Engineer: The target is the reductase component of 4-hydroxyphenylacetate 3-monooxygenase from Methylopila: MTAKDKSAARFREAMSRVPMAVHVVTTDGPGGRHGATATAVTSVTDAPPTLLVCLNRTSAIAAKALANGIVAVSTLREDHEPVARAFARSSGGRPDDRFEVGRWERRVTGAPVLVDAIASFEGRVTATHEVGSHVVLMVELDGVIAPETEREGLLYRRRAYASAAEARAADPADA

The starting binder is a nanobody: EVQLVESGGGVVQPGGSLRLSCVASRIIYNPDIMAWYRQTPGNQRDWLATITRSGFGYYADSVKGRFTVSRDNAKNTVYLQMNSLRPEDTALYYCRDNSKQYWGQGTLVTVSS

The predicted pose of the binder on its target:
């Protein structure tokens, strides 16, 4: 194992401990419809409202998002683990059956948006930045939905799915 | 007001090669995400390739290995090198600035057997 391999392994171990919200990144357009489960999504600024999304630059979702120029990000509820798993698959030979899991609609951009998500965001990919194996997509938002009824989010930690509510309930100090 | 102008189209035999160019009308225009599409009779517009500012290319399966997208940022020019052309590659070819959604007017490629 090289020094680079040990450093990469240490990085992956450390990152696996960080609880991450789970999203599905989707797109549609001339390049076709696709979607993938992702955790590397964050707010950049609200002026104008902008997210970033980091994707493996050889992935189908990166290729199609860049072909279409639009993306949607649907932040998953604690009970959306089946959606997360469906969109995390490498299902060679069965394209787009993942959209049969969950209810999807088109709103502002034409990208599929999960109807019952905690929040959804959609917009245009206005810039990119490549770092190693990944591409960072800067997404200026054209639509944002935050339903009035707030639900607990799905988390990803230690390479497993968890609920924020379940984790809080297990803390004896929270009495 | 930016116009994208494709060039390099023409008639070529099967197995031949062509290089398309897409140039912006203004030198200070700094496109980020540029793409190539083609349209056949019947109004289907197919995505072919996308190139990022740094030069990383993405390709549709139908052209992977035969087409190469590249760019010269100093000239605001994007290229599509097309090798091993087939009759089904006959189409009107467009470039597009996918960040700003500007289309070119197209250049015709005819692959005749």
């Amino acid at each position: 194992m090289t020094a680079k391999d040990k450093s990469a392994a240490r990085f992956r171990e450390a990152m696996s401990r960080v609880p991450m919200a789970v999203h599905v990144v989707t797109t549609d357009g001339p390049g076709g419809r696709h979607g993938a489960t992702a955790t590397a999504v964050t707010s950049v600024t609200d002026a104008p409202p902008t997210l970033l999304v980091c994707l493996n630059r050889t992935s189908a979702i990166a290729a199609k998002a860049l072909a279409n120029g639009i993306v949607a990000v649907s932040t998953l509820r604690e009970d959306h683990e089946p959606v997360a798993r469906a969109f995390a698959r490498s299902s060679g030979g069965r394209p787009d059956d993942r959209f049969e899991v969950g209810r999807w609609e088109r709103r502002v951009t034409g990208a599929p948006v999960l109807v019952d998500a905690i929040a959804s965001f959609e917009g245009r990919v206005t810039a990119t930045h490549e770092v190693g194996s990944h591409v960072v997509l800067m997404v200026e938002l054209d639509g944002v939905i935050a339903p009035e009824t707030e639900r607990e989010g799905l988390l990803y930690r230690r390479r497993a799915y968890a609920s924020a509510a379940e984790a809080r309930a297990a803390d004896p100090a929270d009495a | 007001e930016v116009q994208l102008v494709e060039s390099g189209g023409g008639v070529v035999q099967p197995g031949g090669s062509l290089r398309l160019s897409c140039v912006a009308s203004r030198i200070i225009y700094n496109p980020d995400i540029m793409a190539w599409y083609r349209q056949t009779p019947g109004n289907q517009r197919d995505w072919l390739a996308t190139i990022t500012r740094s030069g990383f290319g993405y390709y549709a399966d139908s052209v992977k290995g035969r087409f190469t997208v590249s760019r010269d940022n100093a000239k605001n020019t994007v290229y599509l090198q097309m090798n091993s052309l087939r009759p089904e590659d006959t189409a009107l070819y467009y470039c597009r600035d996918n960040s700003k959604q500007y289309w070119g007017q197209g250049t015709l490629v005819t692959v005749s057997s």

Where do they meet?

Analyst: Numbering each chain sequentially, the target site includes a helical stretch around Leu66 and Ala67, strand residues Val125 to Thr128, Glu130 and Val135, and loop residues Pro30 and Arg57. The binder engages it with all three CDRs and framework residues Tyr37 and Trp47. All structures and outcomes here come from computation and interface scoring, without experimental measurement.

Engineer: What does Ser99→Ala do in CDR3, where serine rests against target Thr126?

Analyst: The score is essentially unchanged, so the starting design remains the current lead. Alanine keeps that contact, suggesting the hydroxyl is dispensable, although binder Tyr58 stops packing against target Arg57.

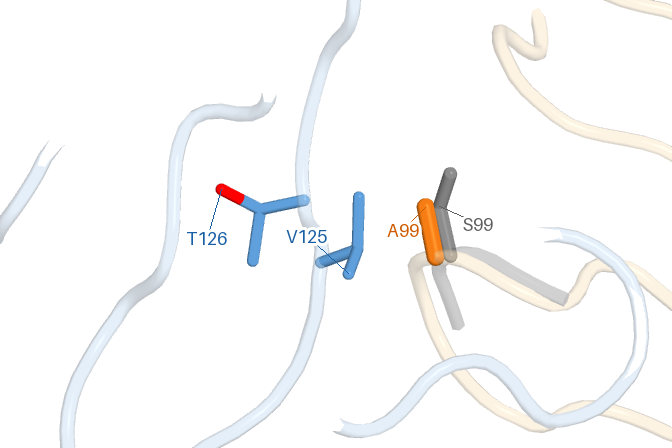
Ser99→Ala, with the old side chain gray, the new one orange, and target Val125 and Thr126 blue. In every panel, a dashed line is a polar contact in that particular model; the text counts only contacts that most of the models share.

Engineer: And Thr52→Lys/Phe56→Leu in CDR2? The threonine hydrogen-bonds to target Glu130, and the phenylalanine lies against target Arg57 and Glu130.

Analyst: The pair is predicted to weaken binding greatly, and no reliable pose emerges. Lysine could complement glutamate but may be too long here; the mutations are not tested separately.

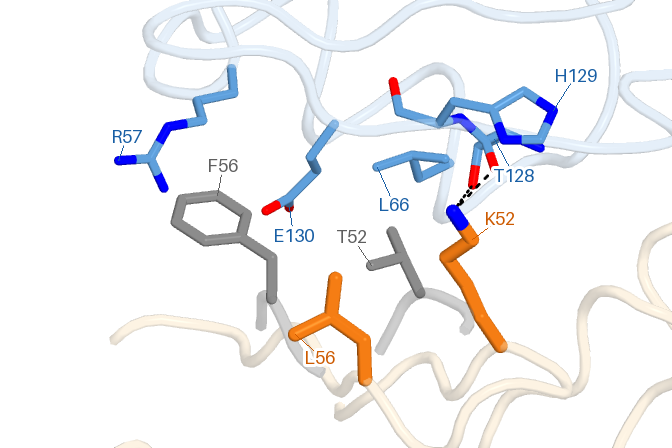
Thr52→Lys/Phe56→Leu near target Arg57, Thr128 and Glu130.

Engineer: What about Asp32→Arg/Ser54→Arg? The CDR1 aspartate touches target Ala127 and hydrogen-bonds to Thr128, while the CDR2 serine bonds to target Glu130.

Analyst: That is far inferior by the score. The binder's placement becomes uncertain, perhaps because two long, positive side chains cannot reproduce those short-range polar contacts.

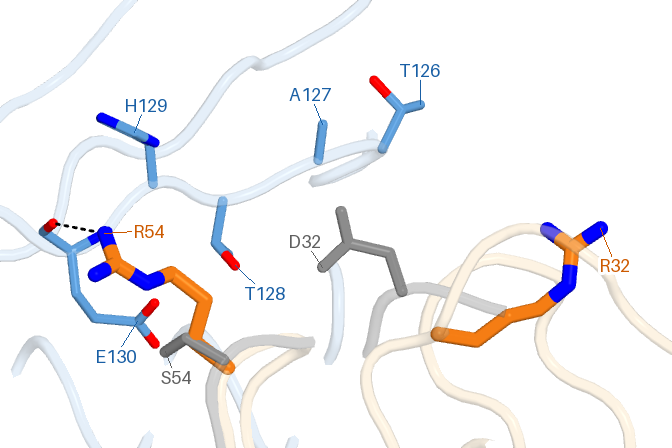
Asp32→Arg/Ser54→Arg beside target Thr126 through Glu130.

Engineer: How does Gly57→Thr fare? This CDR2 glycine has no consistent target contact.

Analyst: It is predicted to stabilize the complex and becomes the current lead. Threonine makes no steady contact either, and binder Thr52 loses its packing against target Glu130, so contacts don't explain the gain. Replacing a flexible glycine may stiffen CDR2.

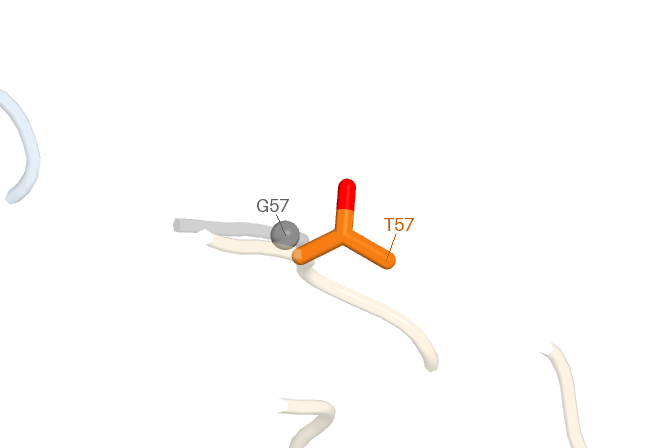
Gly57→Thr, with no target residue close enough to draw.

Engineer: Now Tyr58→Phe/Asn98→Thr. The CDR2 tyrosine lies against target Ala63 and Leu66 and hydrogen-bonds to Arg57's backbone. The CDR3 asparagine bonds to the target backbone at Leu66 and Ala67.

Analyst: This is expected to reduce affinity sharply relative to the current lead, with no dependable pose. Phenylalanine lacks the hydroxyl and threonine branches close to the main chain, so either could disturb those bonds.

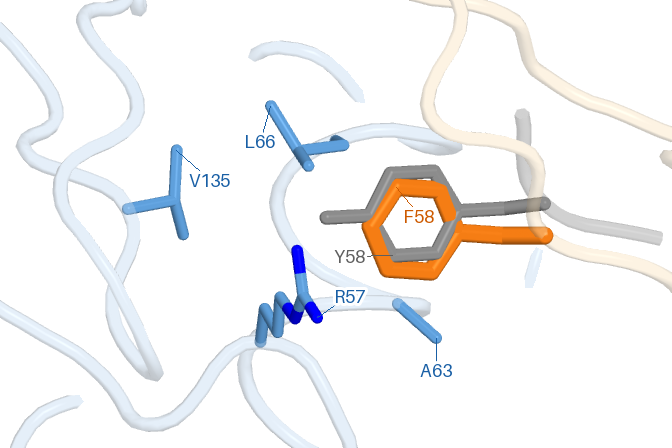
Tyr58→Phe among target Arg57, Ala63, Leu66 and Val135.

Engineer: What happens with Ile33→Leu/Thr52→Pro? The CDR1 isoleucine touches target Leu66, Val125 and Thr128, and the threonine bonds to target Glu130.

Analyst: Binding is predicted to weaken. Leucine retains the target Leu66 and Val125 contacts, while proline only grazes Thr128. Hydrogen bonds from binder Ser54 and Tyr58 disappear too. Proline cannot donate a hydrogen bond and may distort CDR2, though leucine could share the blame.

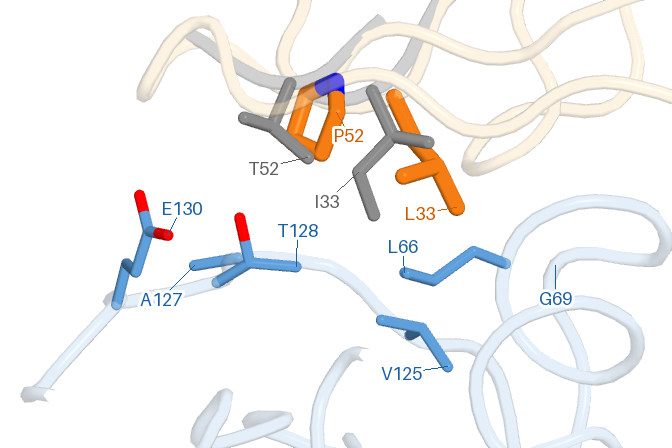
Ile33→Leu/Thr52→Pro near target Leu66, Val125, Thr128 and Glu130.

Engineer: And Arg96→Thr/Asn98→Arg in CDR3? The original arginine brushes target Asn68, and the asparagine bonds to the helix backbone.

Analyst: These are predicted to destabilize the complex severely, leaving no trustworthy pose. An arginine at binder position 98 may be too large to fit against the helix, but its effect isn't isolated.

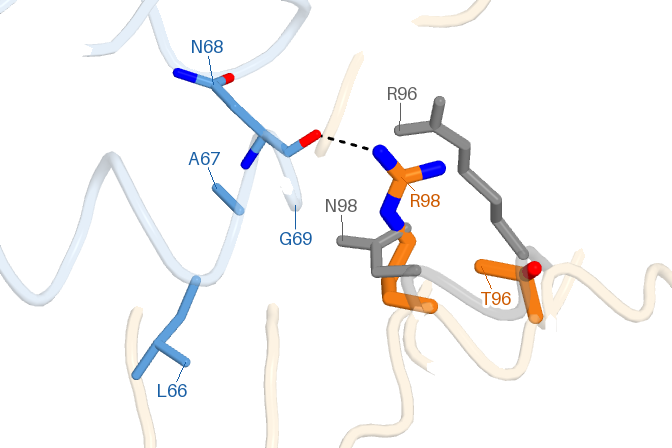
Arg96→Thr/Asn98→Arg beside target Leu66 through Gly69.

Engineer: What of Phe56→Arg/Arg96→Ile, replacing the ring against target Arg57 and Glu130 and the light contact with target Asn68?

Analyst: By the score it is far inferior, and its contacts cannot be assigned. Placing a positive charge near target Arg57 is one plausible cost.

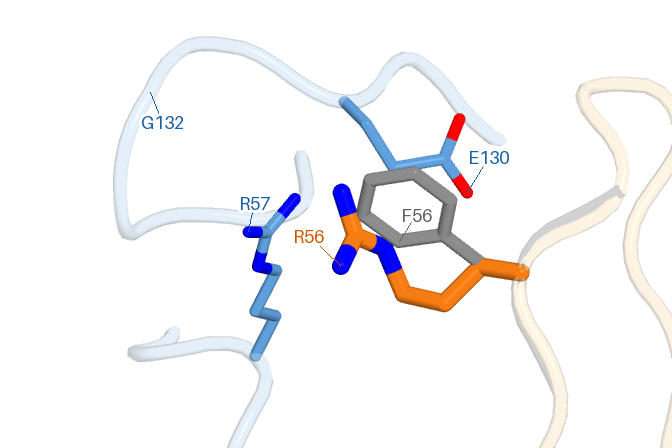
Phe56→Arg laid onto the earlier design's pose, near target Arg57, Glu130 and Gly132.

Engineer: Take Thr50→Lys alone. This CDR2 threonine sits against target Leu66.

Analyst: It is expected to reduce affinity greatly. No convincing arrangement is found, probably because a long, charged side chain fits poorly against that nonpolar leucine.

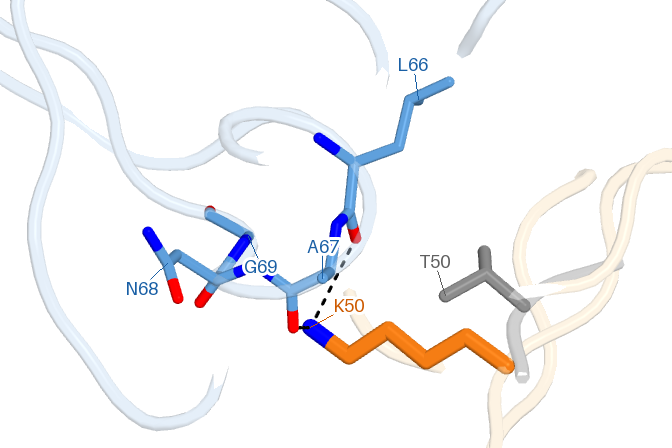
Thr50→Lys near target Leu66 and Ala67.

Engineer: And Asn98→Ala, at the residue bonding to the backbone of target Leu66 and Ala67?

Analyst: That is predicted to weaken binding drastically, with no settled pose. Alanine's side chain cannot hydrogen-bond, so this single mutation suggests those bonds anchor the binder.

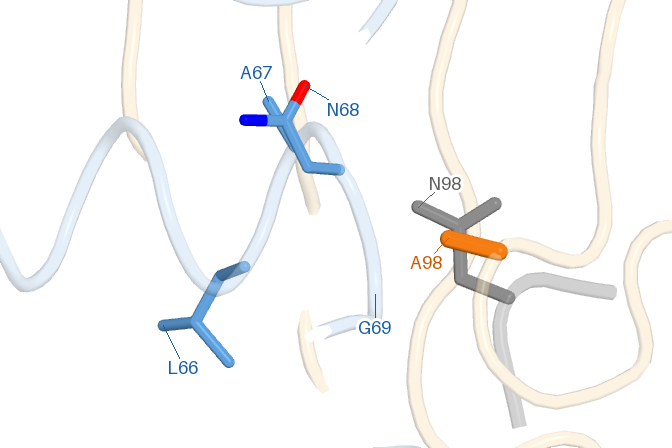
Asn98→Ala beside target Leu66 through Gly69.

Engineer: How about Asp32→Glu/Ser99→Ala? The aspartate touches target Ala127 and bonds to Thr128. In the current lead, the serine touches target Thr126 and bonds to its backbone.

Analyst: The pair is predicted to strengthen binding greatly and joins Gly57→Thr in the current lead. Glutamate lies along target Thr126 and Ala127, and alanine touches Thr126. Both positions lose their hydrogen bonds, while binder Thr50 gains one to target Leu66's backbone. The longer acid may let the binder settle differently. Ser99→Ala alone is neutral in the starting design, which points toward glutamate or the combination.

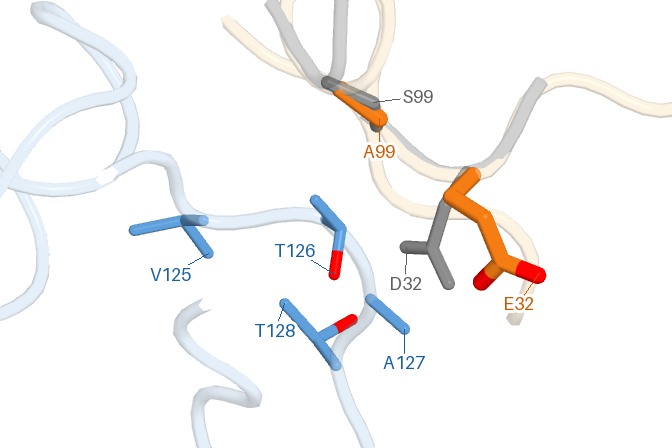
Asp32→Glu/Ser99→Ala along target Val125 through Thr128.

Engineer: What does Phe56→Met/Asn98→Thr do? The ring still meets target Arg57 and Glu130, and the asparagine still bonds to the helix backbone.

Analyst: It is inferior to the current lead by the score. Methionine keeps the ring's contacts and adds target Val135, but threonine only skims the helix. Binder Thr50 and Thr52 also lose hydrogen bonds. The polar losses probably outweigh the added packing.

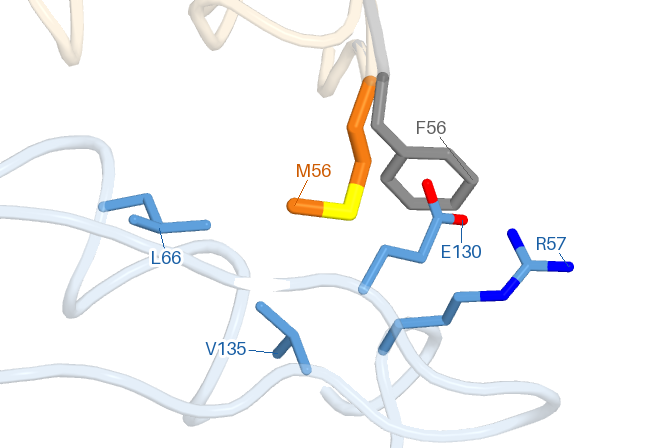
Phe56→Met near target Arg57, Glu130 and Val135.

Engineer: And Thr52→Asn/Phe56→Arg, changing the hydrogen bond to target Glu130 and the ring against target Arg57 and Glu130?

Analyst: This round is predicted to destabilize the complex markedly. Asparagine bonds to both target Thr128 and Glu130, but the new arginine sits close to target Arg57, and binder Ile33 and Trp47 lose contacts. Charge repulsion may overwhelm the extra bond.

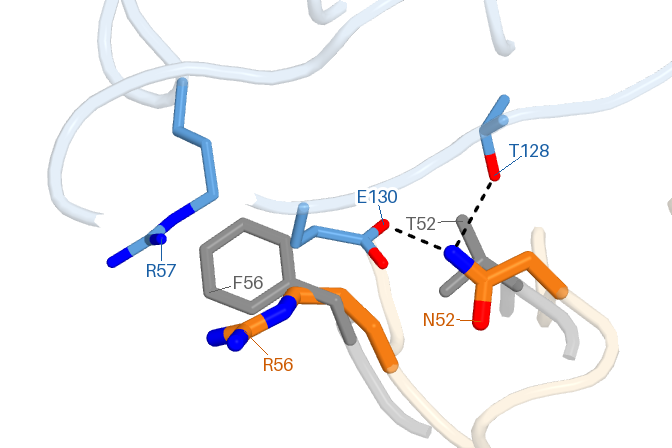
Thr52→Asn/Phe56→Arg near target Arg57, Thr128 and Glu130.

Engineer: Consider Thr50→Ser/Phe56→Trp. The threonine touches and hydrogen-bonds to target Leu66, while the phenylalanine meets target Arg57 and Glu130.

Analyst: Together they are expected to reduce affinity substantially. Both replacements preserve those contacts, and tryptophan adds target Val135, but binder Tyr58 loses its bond to target Arg57's backbone. The larger ring may nudge that tyrosine, or threonine's methyl group may be missed.

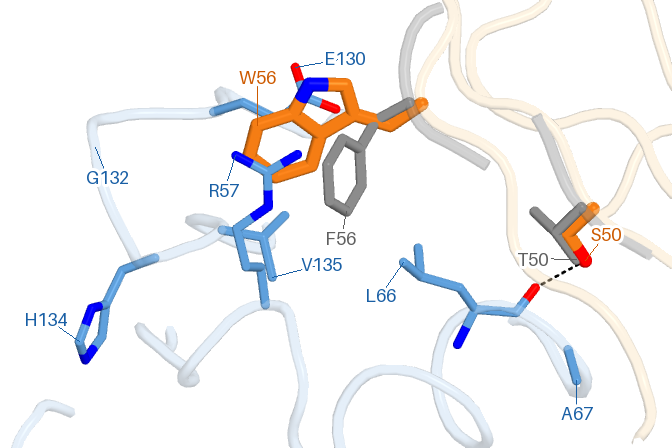
Thr50→Ser/Phe56→Trp among target Arg57, Leu66, Glu130 and Val135.

Engineer: What about Phe56→Tyr/Tyr58→Trp? Besides the phenylalanine's contacts, this involves the tyrosine's bond to target Arg57 and its packing against Ala63 and Leu66.

Analyst: Predicted binding is about level, so the current lead stays. Those contacts all persist, and tryptophan adds packing against target Arg57 and Val135. Binder position 58 seems to tolerate another aromatic hydrogen-bond donor.

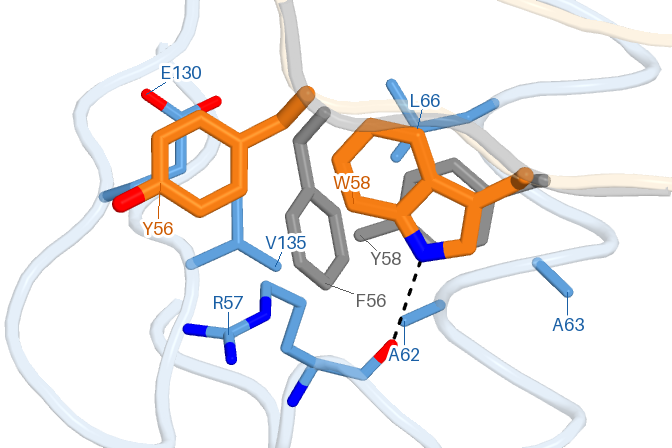
Phe56→Tyr/Tyr58→Trp near target Arg57, Ala63, Leu66, Glu130 and Val135.

Engineer: And Ser54→Thr/Ala99→Leu? The serine bonds to target Glu130, and the alanine rests on target Thr126.

Analyst: That variant is far inferior by the score. Threonine keeps the bond, while leucine contacts target Val125 and Ala127 instead. Despite some gains elsewhere, binder Ile33 loses target Val125, binder Glu32 loses target Ala127, and binder Thr50 loses its hydrogen bond. Leucine may be crowding its neighbours.

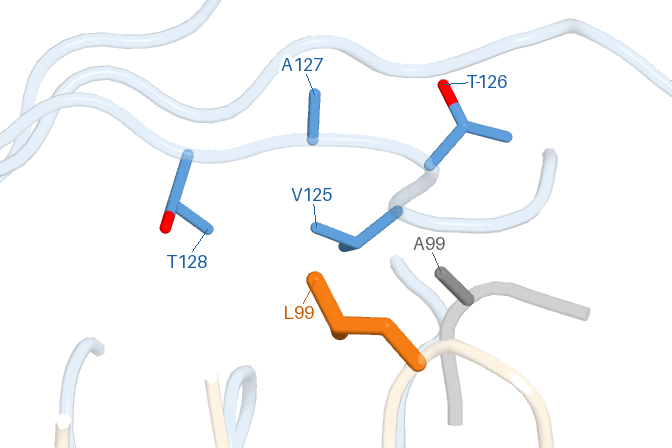
Ala99→Leu beside target Val125 through Thr128.

Engineer: How does Thr50→Ile/Phe56→Asp fare, changing the residue bonded to target Leu66 and the ring against target Arg57 and Glu130?

Analyst: It is predicted to weaken binding severely, and the pose is unresolved. Isoleucine lacks the hydroxyl, and aspartate could repel target Glu130; either may contribute.

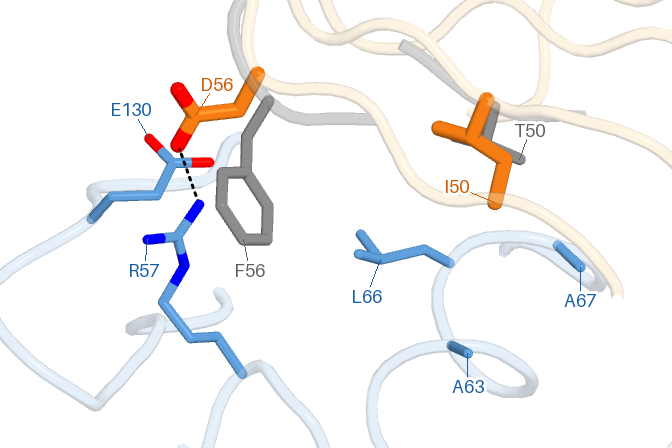
Thr50→Ile/Phe56→Asp near target Arg57, Leu66 and Glu130.

Engineer: And Phe56→Leu/Asn98→Ser, replacing that same ring and the amide bonded to target Leu66 and Ala67?

Analyst: The pair is expected to enhance affinity and becomes the current lead. Leucine meets target Glu130 and Val135, and serine keeps the backbone bonds. Binder Glu32 gains hydrogen bonds to target Thr128, and binder Tyr58 packs against target Arg57, although binder Trp47 loses target Pro30 and binder Thr50 its bond. The smaller side chains may allow a better fit, but neither earns separate credit. Leucine's presence here also casts suspicion on lysine in the earlier Thr52→Lys/Phe56→Leu round.

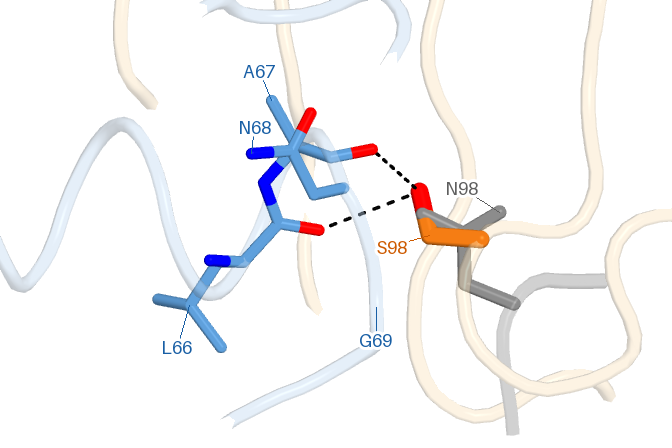
Asn98→Ser beside target Leu66 through Gly69.

Engineer: Which design is best overall?

Analyst: The one carrying Asp32→Glu/Phe56→Leu/Gly57→Thr/Asn98→Ser/Ser99→Ala, which is far superior to the start by the score and has a confidently predicted interface: EVQLVESGGGVVQPGGSLRLSCVASRIIYNPEIMAWYRQTPGNQRDWLATITRSGLTYYADSVKGRFTVSRDNAKNTVYLQMNSLRPEDTALYYCRDSAKQYWGQGTLVTVSS

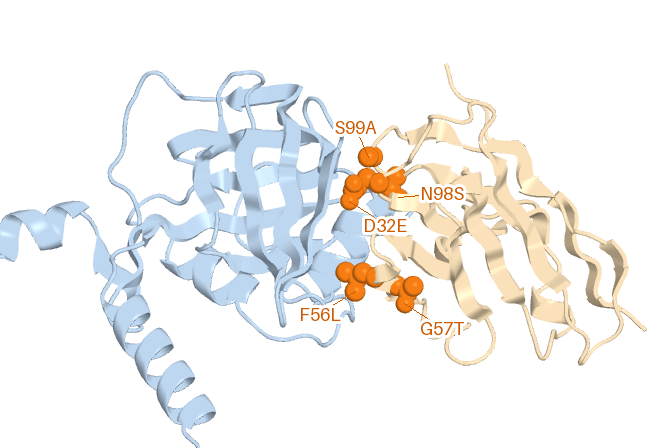
The final complex, with the target pale blue, the binder pale orange, and side chains that differ from the start as orange spheres.

Engineer: What does this target want from a binder?

Analyst: The predictions favor hydrogen bonds to the target backbone at Leu66 through Asn68, supplied by binder Tyr37, Arg96 and a compact polar residue at 98, serine or asparagine. They favor surrounding target Leu66 with binder Ile33, Thr50 and an aromatic donor at 58, while binder Trp47 and Trp103 cover the target's Pro30 and Gly31 loop. Along the strands, the preferred binder has glutamate at 32, a small residue at 99 and a moderately sized hydrophobic one at 56, with threonine at 57 apparently helping indirectly.

They argue against lysine at binder position 50 and alanine at 98. With less certainty, because those mutations come in pairs, they also disfavor charge or tryptophan at 56, lysine or proline at 52, arginine at 32 or 54, threonine or arginine at 98, and bulk at 99.